# Reshaping a nanobody against cyclic pyranopterin monophosphate synthase

Our target is cyclic pyranopterin monophosphate synthase: MSGLTHFDESGRAHMVDVSEKPVTARVAVARGAVKMSAETLALVTEGRAEKGDVLGVARLAGIMGAKRTADLIPLCHPLPITKVALELTADPALPGVVVEATVKTGGQTGVEMEALTAVSVACLTIYDMVKAVEKGMEITGIRLLLKEGGKSGRFEASA

Our starting nanobody, numbered sequentially along its chain, is: QWQLVESGGGLVQAGGSLRLSCTASGRIEDVFLLGWYRQTAGNEREWVAFILRKGNTLIADSVKGRFTISRDNAKNTVYLQMNSLKPEDTAVYYCARSDAALFRRPFKLYWGQGTPVTVSS

The two are predicted to dock like this:
Amino acid sequence: MSGLTHFDESGRAHMVDVSEKPVTARVAVARGAVKMSAETLALVTEGRAEKGDVLGVARLAGIMGAKRTADLIPLCHPLPITKVALELTADPALPGVVVEATVKTGGQTGVEMEALTAVSVACLTIYDMVKAVEKGMEITGIRLLLKEGGKSGRFEASA
Amino acid sequence: QWQLVESGGGLVQAGGSLRLSCTASGRIEDVFLLGWYRQTAGNEREWVAFILRKGNTLIADSVKGRFTISRDNAKNTVYLQMNSLKPEDTAVYYCARSDAALFRRPFKLYWGQGTPVTVSS
Repeated sequence: MSGLTHFDESGRAHMVDVSEKPVTARVAVARGAVKMSAETLALVTEGRAEKGDVLGVARLAGIMGAKRTADLIPLCHPLPITKVALELTADPALPGVVVEATVKTGGQTGVEMEALTAVSVACLTIYDMVKAVEKGMEITGIRLLLKEGGKSGRFEASA
Repeated sequence: QWQLVESGGGLVQAGGSLRLSCTASGRIEDVFLLGWYRQTAGNEREWVAFILRKGNTLIADSVKGRFTISRDNAKNTVYLQMNSLKPEDTAVYYCARSDAALFRRPFKLYWGQGTPVTVSS
């Protein structure tokens, strides 16, 4: 850390308080889905499975994926992520599970790849846990919904 | 040997209501998935509503807000309450159940005989 050092009137060094951070530096939102039969969606919705809570495990995997994006995407640099949140929702109209990831950072580079990676890894995890029931599930619709901050400003996908 | 017997179908005017019942010969709290499908002439059966062992429900988007599913474990009966009926809801309604849910194999469904519902305009 190239930390800020401040000396008081007695000559003692102390670190400058940096608790005040930018409120809305960089944010990205991505979405994807896992299409499945209504019967398979019922299994996922029940939440009890031999491999544990499918949606809970997938949420965790997506958080891990966001944090490991630089390990997976060769031209992505590690970033100081301040928030990763995933929402996984049963959608009877698909039918299937809709996955949405929100990633925030106070850094100098956008987090759209971290959001997309979170969604991708969550979807892969759903597929892996449920594939013995339905191999024909489809991971689909992975896309960026929102990017805000940085030089290029705001992007918001049309509905 | 499990049996499912539907009742409560009939003729109703558009905008009306019906309540379908499905009585099971086995304990309905022991099944993973219990619910309703419907079939119009010349088409495949489509799911309508499920009630899961823990009591959660899933409702098809086409009937969301109009249909509800419930059960009475003491009577071994599942109900489909159909409100604000439309002519498009005209179908044969089937009660269905699955085997126990296992993440190691696909579902097998077991069907009742069906109960016809006609919604006149």

Every structure and outcome here reflects a computer's view of the interface, and none comes from a laboratory measurement.

## Round 1

We begin in the binder's CDR2 loop, changing phenylalanine 50 to methionine. The original ring rests on the target's Ala38, Glu39 and Ala42, all in a helix.

The binder bearing this substitution is predicted to engage the target far less tightly than the starting design, our running best. No reliable pose emerges. A flexible chain probably covers those small alanines less well than a flat ring.

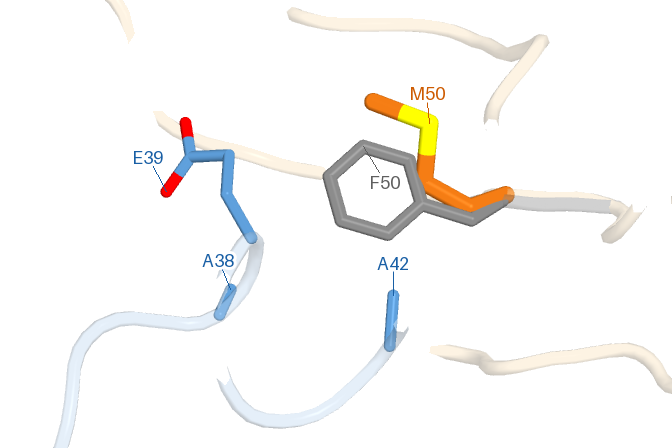
Phenylalanine 50 to methionine, overlaid on the earlier pose, with the old side chain gray, the new one orange, and target Ala38, Glu39 and Ala42 blue. Each close-up shows one of several predicted models, with close polar atoms joined by dashes; the text follows the consensus of the predictions, so the two can differ.

## Round 2

Next we change lysine 54 to tyrosine in CDR2 and leucine 102 to isoleucine in CDR3. Lys54 leans on target Glu46, while Leu102 only grazes target Val133.

In the prediction, the pair appears to impair binding severely. The binder's placement becomes uncertain. Losing a positive charge beside a glutamate may matter, but we cannot separate the substitutions.

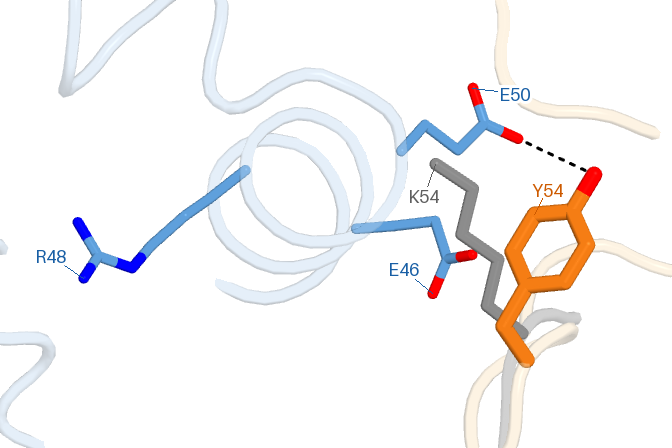
Lysine 54 to tyrosine, with target Glu46, Arg48 and Glu50.

## Round 3

Now take phenylalanine 32 to valine in CDR1, with leucine 52 to serine in CDR2. Both original residues touch target Ala42 and Glu46; Phe32 also meets target Leu43, and Leu52 target Thr45.

This variant is expected to associate far less readily than the running best. It finds no convincing pose, plausibly because shrinking both side chains strips nonpolar cover from the helix.

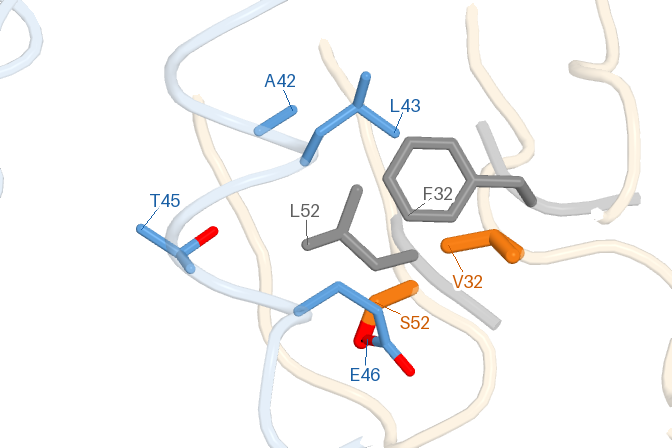
Phenylalanine 32 to valine and leucine 52 to serine, with target Ala42, Leu43, Thr45 and Glu46.

## Round 4

In CDR3, we change proline 106 to methionine. The proline just brushes target Ala132 and Val133.

The resulting binder is modelled to engage the target much less tightly than the running best, with no dependable pose. Such faint contacts hardly explain that. Proline restricts the backbone, so perhaps it holds the loop in shape.

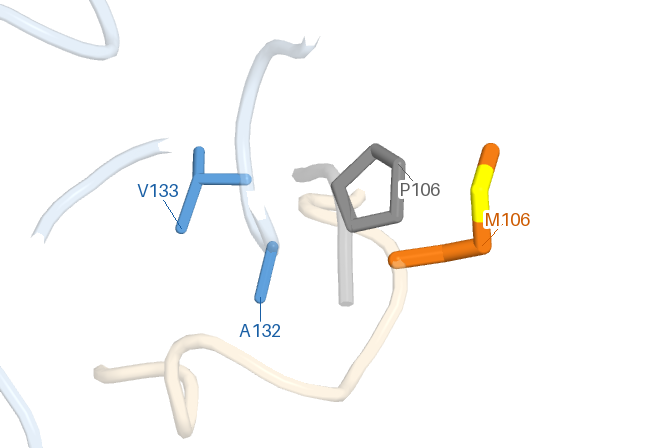
Proline 106 to methionine, with target Ala132 and Val133.

## Round 5

Here we combine arginine 53 to isoleucine in CDR2 with proline 106 to phenylalanine. Arg53 skims target Glu46, as Pro106 does target Ala132 and Val133.

Together they appear to weaken predicted binding greatly, leaving no trustworthy contacts to inspect. Losing proline could suffice, given the previous round, though the arginine's share is unknown.

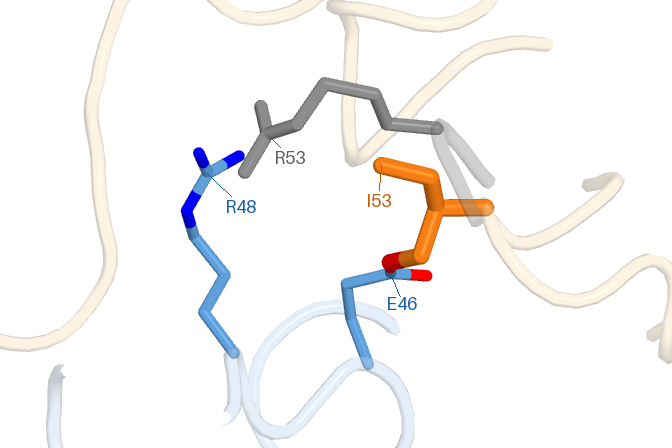
Arginine 53 to isoleucine, with target Glu46 and Arg48.

## Round 6

Consider phenylalanine 32 to isoleucine, with phenylalanine 103 to tyrosine in CDR3. Phe32 covers target Ala42, Leu43 and Glu46, and Phe103 sits against target Leu43 and Val54.

We get a variant computed to associate far less readily than the running best. Its position is unresolved. A hydroxyl in greasy surroundings could be costly, as could losing the ring at 32.

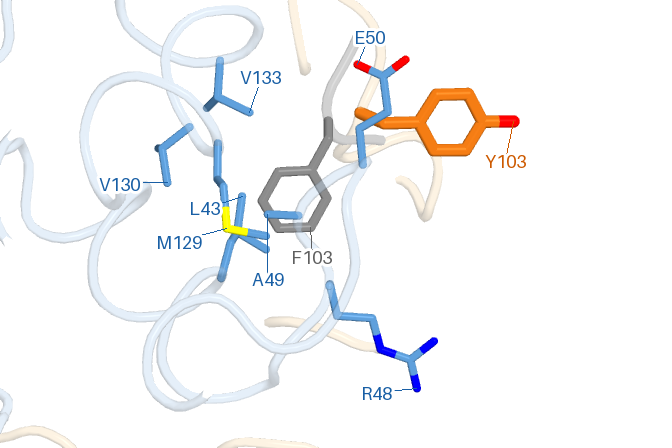
Phenylalanine 103 to tyrosine, with target Leu43, Met129, Val130 and Val133.

## Round 7

Back in CDR2, we change leucine 58 to methionine. The leucine lies against target Leu41 and Ala42.

The binder bearing Met58 is predicted to engage the target more tightly than the running best, and we carry it forward. Methionine keeps the same partners, while binder Leu52 loses touch with target Thr45. The contacts do not explain the gain; an unbranched chain may simply settle more comfortably.

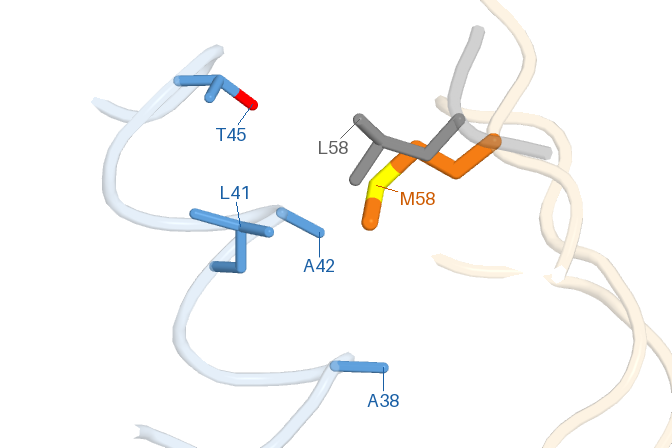
Leucine 58 to methionine, with target Ala38, Leu41, Ala42 and Thr45.

## Round 8

Our next substitution is leucine 109 to aspartate, in CDR3. The leucine presses against target Glu39.

This appears to impair modelled binding sharply, and no clear pose survives. Aspartate would put a negative charge beside that glutamate, so repulsion and lost packing are both likely.

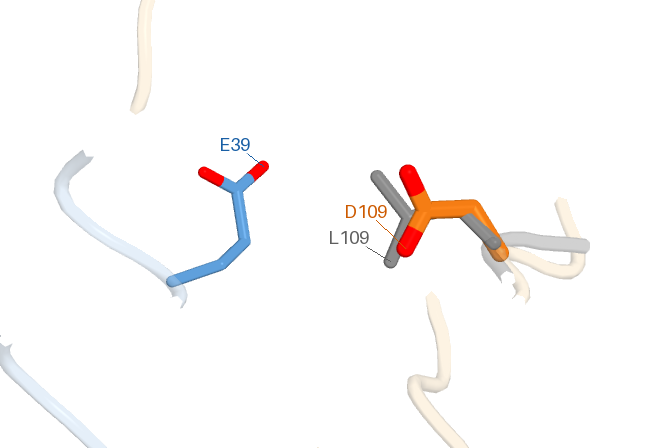
Leucine 109 to aspartate, with target Glu39.

## Round 9

Now we change proline 106 to glutamate, where the binder lightly touches target Ala132 and Val133.

The variant is expected to associate much less readily than the running best, and cannot be placed reliably. Charged and nonpolar replacements have now fared alike, which suggests that the missing proline is the trouble.

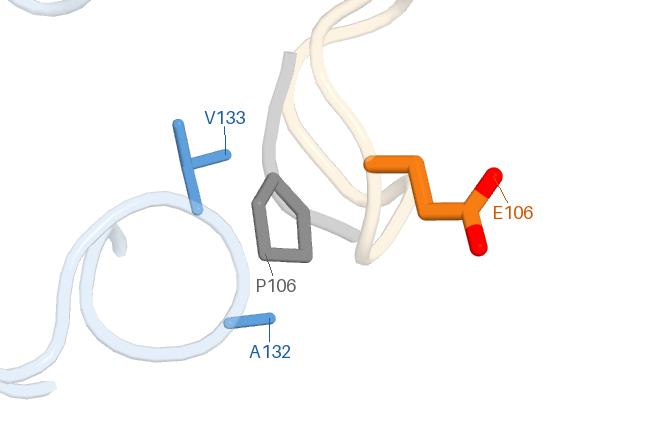
Proline 106 to glutamate, with target Ala132 and Val133.

## Round 10

We turn to phenylalanine 103 to valine. In the running best, this ring nestles among target Leu43, Gly47, Val54 and Val130.

With valine, the binder is computed to engage the target far less tightly than the running best. No settled pose results. Valine is nonpolar too, but probably too short to span this patch.

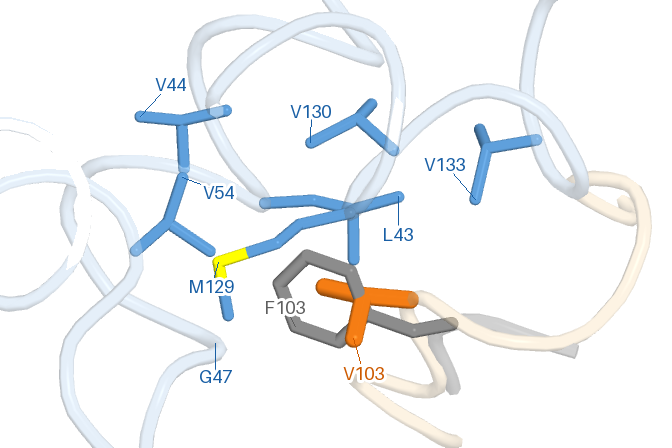
Phenylalanine 103 to valine, with target Leu43, Gly47, Val54 and Val130.

## Round 11

At the same site comes phenylalanine 103 to lysine, again replacing the ring that meets target Leu43, Gly47, Val54 and Val130.

Lysine appears to impair predicted binding heavily, leaving the arrangement in doubt. It has length, but presumably pays for bringing a charge into a hydrophobic patch.

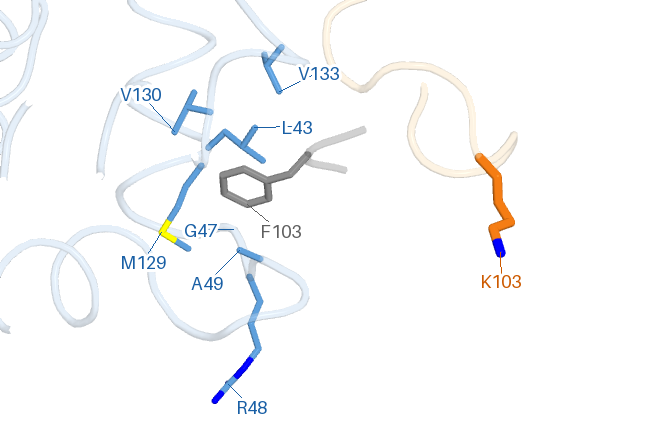
Phenylalanine 103 to lysine, overlaid on the earlier pose, with target Leu43, Gly47, Met129 and Val130.

## Round 12

Further along CDR3, we change phenylalanine 107 to valine. This ring contacts target Glu39, Leu43 and Val133.

The variant is predicted to associate more readily than the running best, and takes its place. Val107 keeps only target Glu39. Elsewhere, binder Met58 reaches target Ala38, binder Leu109 leaves target Glu39, and binder Lys54 nears the similarly charged target Arg48. These mixed changes offer no clear explanation, although a smaller residue might let neighbours seat better.

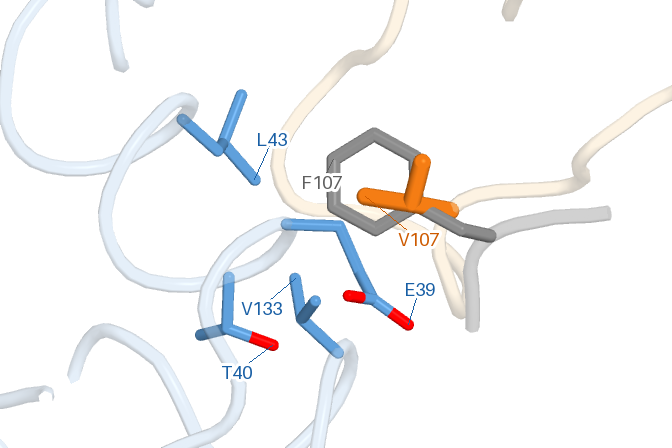
Phenylalanine 107 to valine, with target Glu39, Thr40, Leu43 and Val133.

## Round 13

Next door, we change proline 106 to glycine. The proline still makes only glancing contact with target Ala132 and Val133.

The glycine-bearing binder is modelled to engage the target far less tightly than the running best, without a credible pose. Glycine frees the backbone, which fits the idea that this loop depends on proline's stiffness.

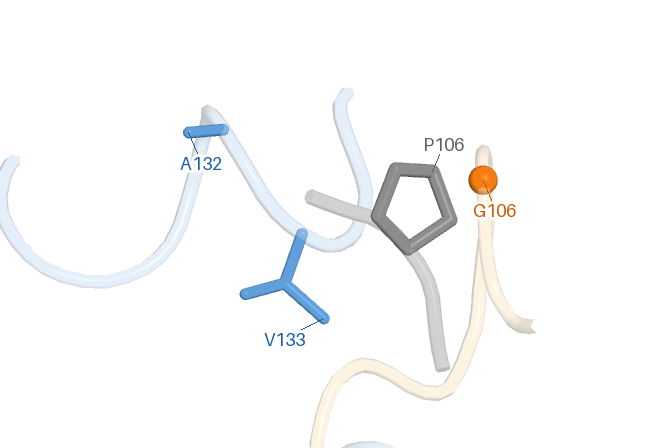
Proline 106 to glycine, overlaid on the earlier pose, with target Ala132 and Val133.

## Round 14

We return to CDR1 for phenylalanine 32 to histidine. The phenylalanine lies across target Ala42, Leu43 and Glu46.

Histidine appears to impair computed binding. It merely grazes target Glu46. Binder Asn56 also loses its hydrogen bond and packing with that glutamate, and binder Phe103 leaves target Gly47. A smaller, more polar ring seems a poorer cover for this helix.

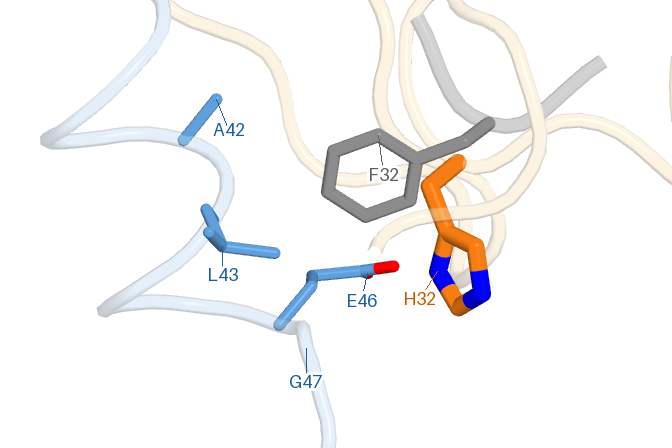
Phenylalanine 32 to histidine, with target Ala42, Leu43, Glu46 and Gly47.

## Round 15

Now we pair phenylalanine 103 to leucine with valine 107 to leucine. Phe103 currently touches target Leu43, Gly47, Arg48, Ala49, Val54 and Val130, while Val107 touches target Glu39.

This variant is expected to associate less readily than the running best. Leu103 retains only target Leu43 and Val54, Leu107 stays on target Glu39, and binder Lys54 no longer sits close to target Arg48. Reduced reach at 103 is a plausible cause, though neither substitution is tested alone.

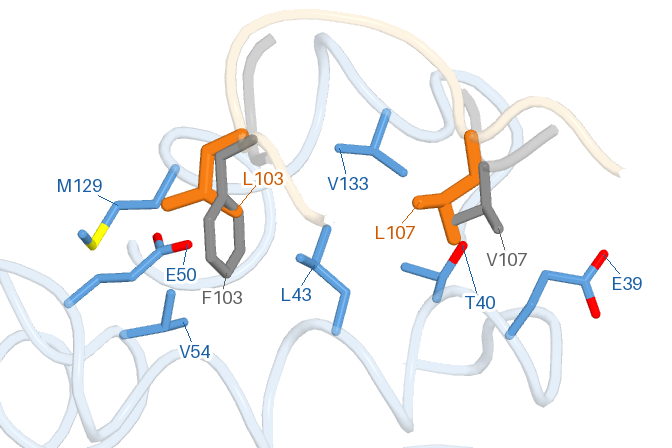
Phenylalanine 103 to leucine and valine 107 to leucine, with target Glu39, Leu43, Val54 and Val133.

## Round 16

Take phenylalanine 32 to isoleucine together with lysine 54 to valine. Phe32 meets target Ala42, Leu43 and Glu46; Lys54 rests on target Glu46, near target Arg48.

The binder bearing both is predicted to engage the target less tightly than the running best. Ile32 keeps only target Glu46, which Val54 scarcely reaches. Binder Tyr37 and Val107 gain packing on target Glu39 and Leu43 respectively, but binder Asn56 loses target Glu46 and binder Phe103 loses target Gly47. Those losses echo the histidine variant, hinting that position 32 contributes.

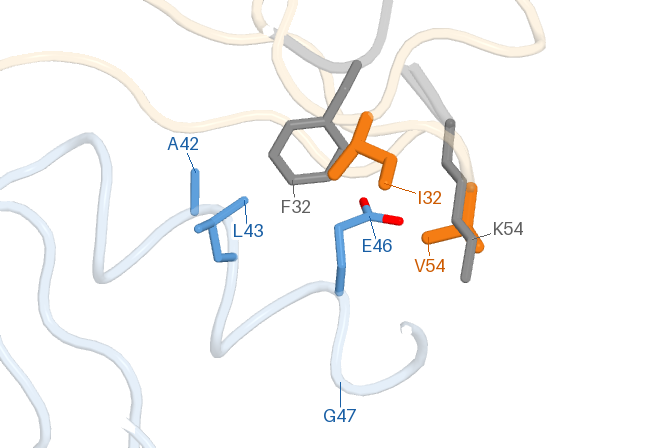
Phenylalanine 32 to isoleucine and lysine 54 to valine, with target Ala42, Leu43, Glu46 and Gly47.

## Round 17

In CDR2, we change asparagine 56 to tyrosine and threonine 57 to isoleucine. Asn56 touches and hydrogen-bonds to target Glu46; Thr57 has no lasting target contact.

The pair appears to improve predicted binding, giving a new running best. Tyr56 spreads over target Thr45, Glu46 and Arg48, while Ile57 finds no steady partner. Binder Lys54 trades its proximity to target Arg48 for a salt bridge with target Glu50 and a hydrogen bond to target Glu46's backbone. Binder Leu109 regains target Glu39 as binder Leu33 loses it, and binder Phe103 leaves target Gly47. Broader packing and better charge pairing probably help, but the credit belongs to both substitutions together.

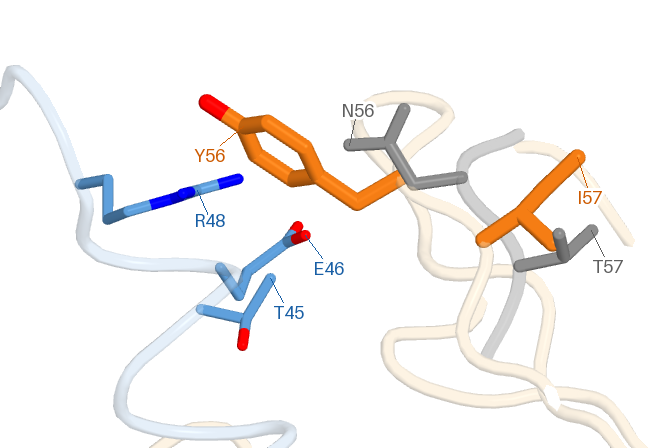
Asparagine 56 to tyrosine and threonine 57 to isoleucine, with target Thr45, Glu46 and Arg48.

## What this target asks of a binder

Our overall best carries Tyr56, Ile57, Met58 and Val107, and is predicted to bind far better than the start, with a confidently modelled interface: QWQLVESGGGLVQAGGSLRLSCTASGRIEDVFLLGWYRQTAGNEREWVAFILRKGYIMIADSVKGRFTISRDNAKNTVYLQMNSLKPEDTAVYYCARSDAALFRRPVKLYWGQGTPVTVSS

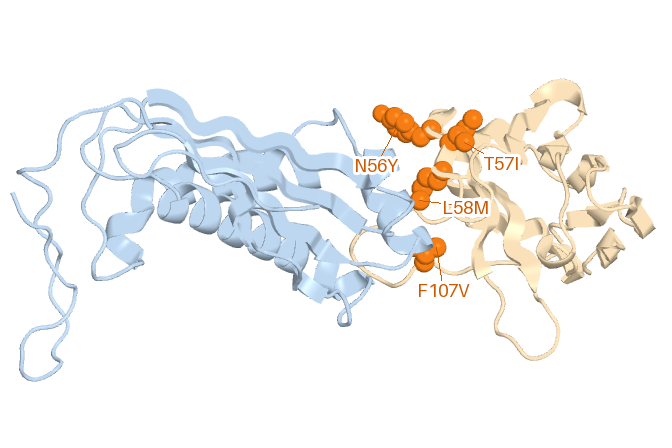
The whole final complex, with the target pale blue, the binder pale orange, and side chains that differ from the start as orange spheres.

So what do the predictions favor? First, broad nonpolar cover for the target helix from Ala38 to Glu46, supplied by binder Phe32, Phe50, Leu52 and Met58. Second, phenylalanine at binder position 103, reaching target Leu43, Val44, Val54 and Val130. At the polar edge, they favor binder Tyr56 together with Ile57, and Lys54 paired with target Glu50. The framework contributes too, though we never vary it: Tyr37 hydrogen-bonds to target Glu39, Trp47 meets target Ala38 and Pro92, and Asp61 touches target Ala93.

Within CDR3, they favor keeping Pro106 despite its faint contacts, and valine over phenylalanine at 107 despite the contacts surrendered. They argue against shrinking the binder's rings at 32, 50 and 103, putting a charge at 103, or placing an acid at 109 beside the target's Glu39.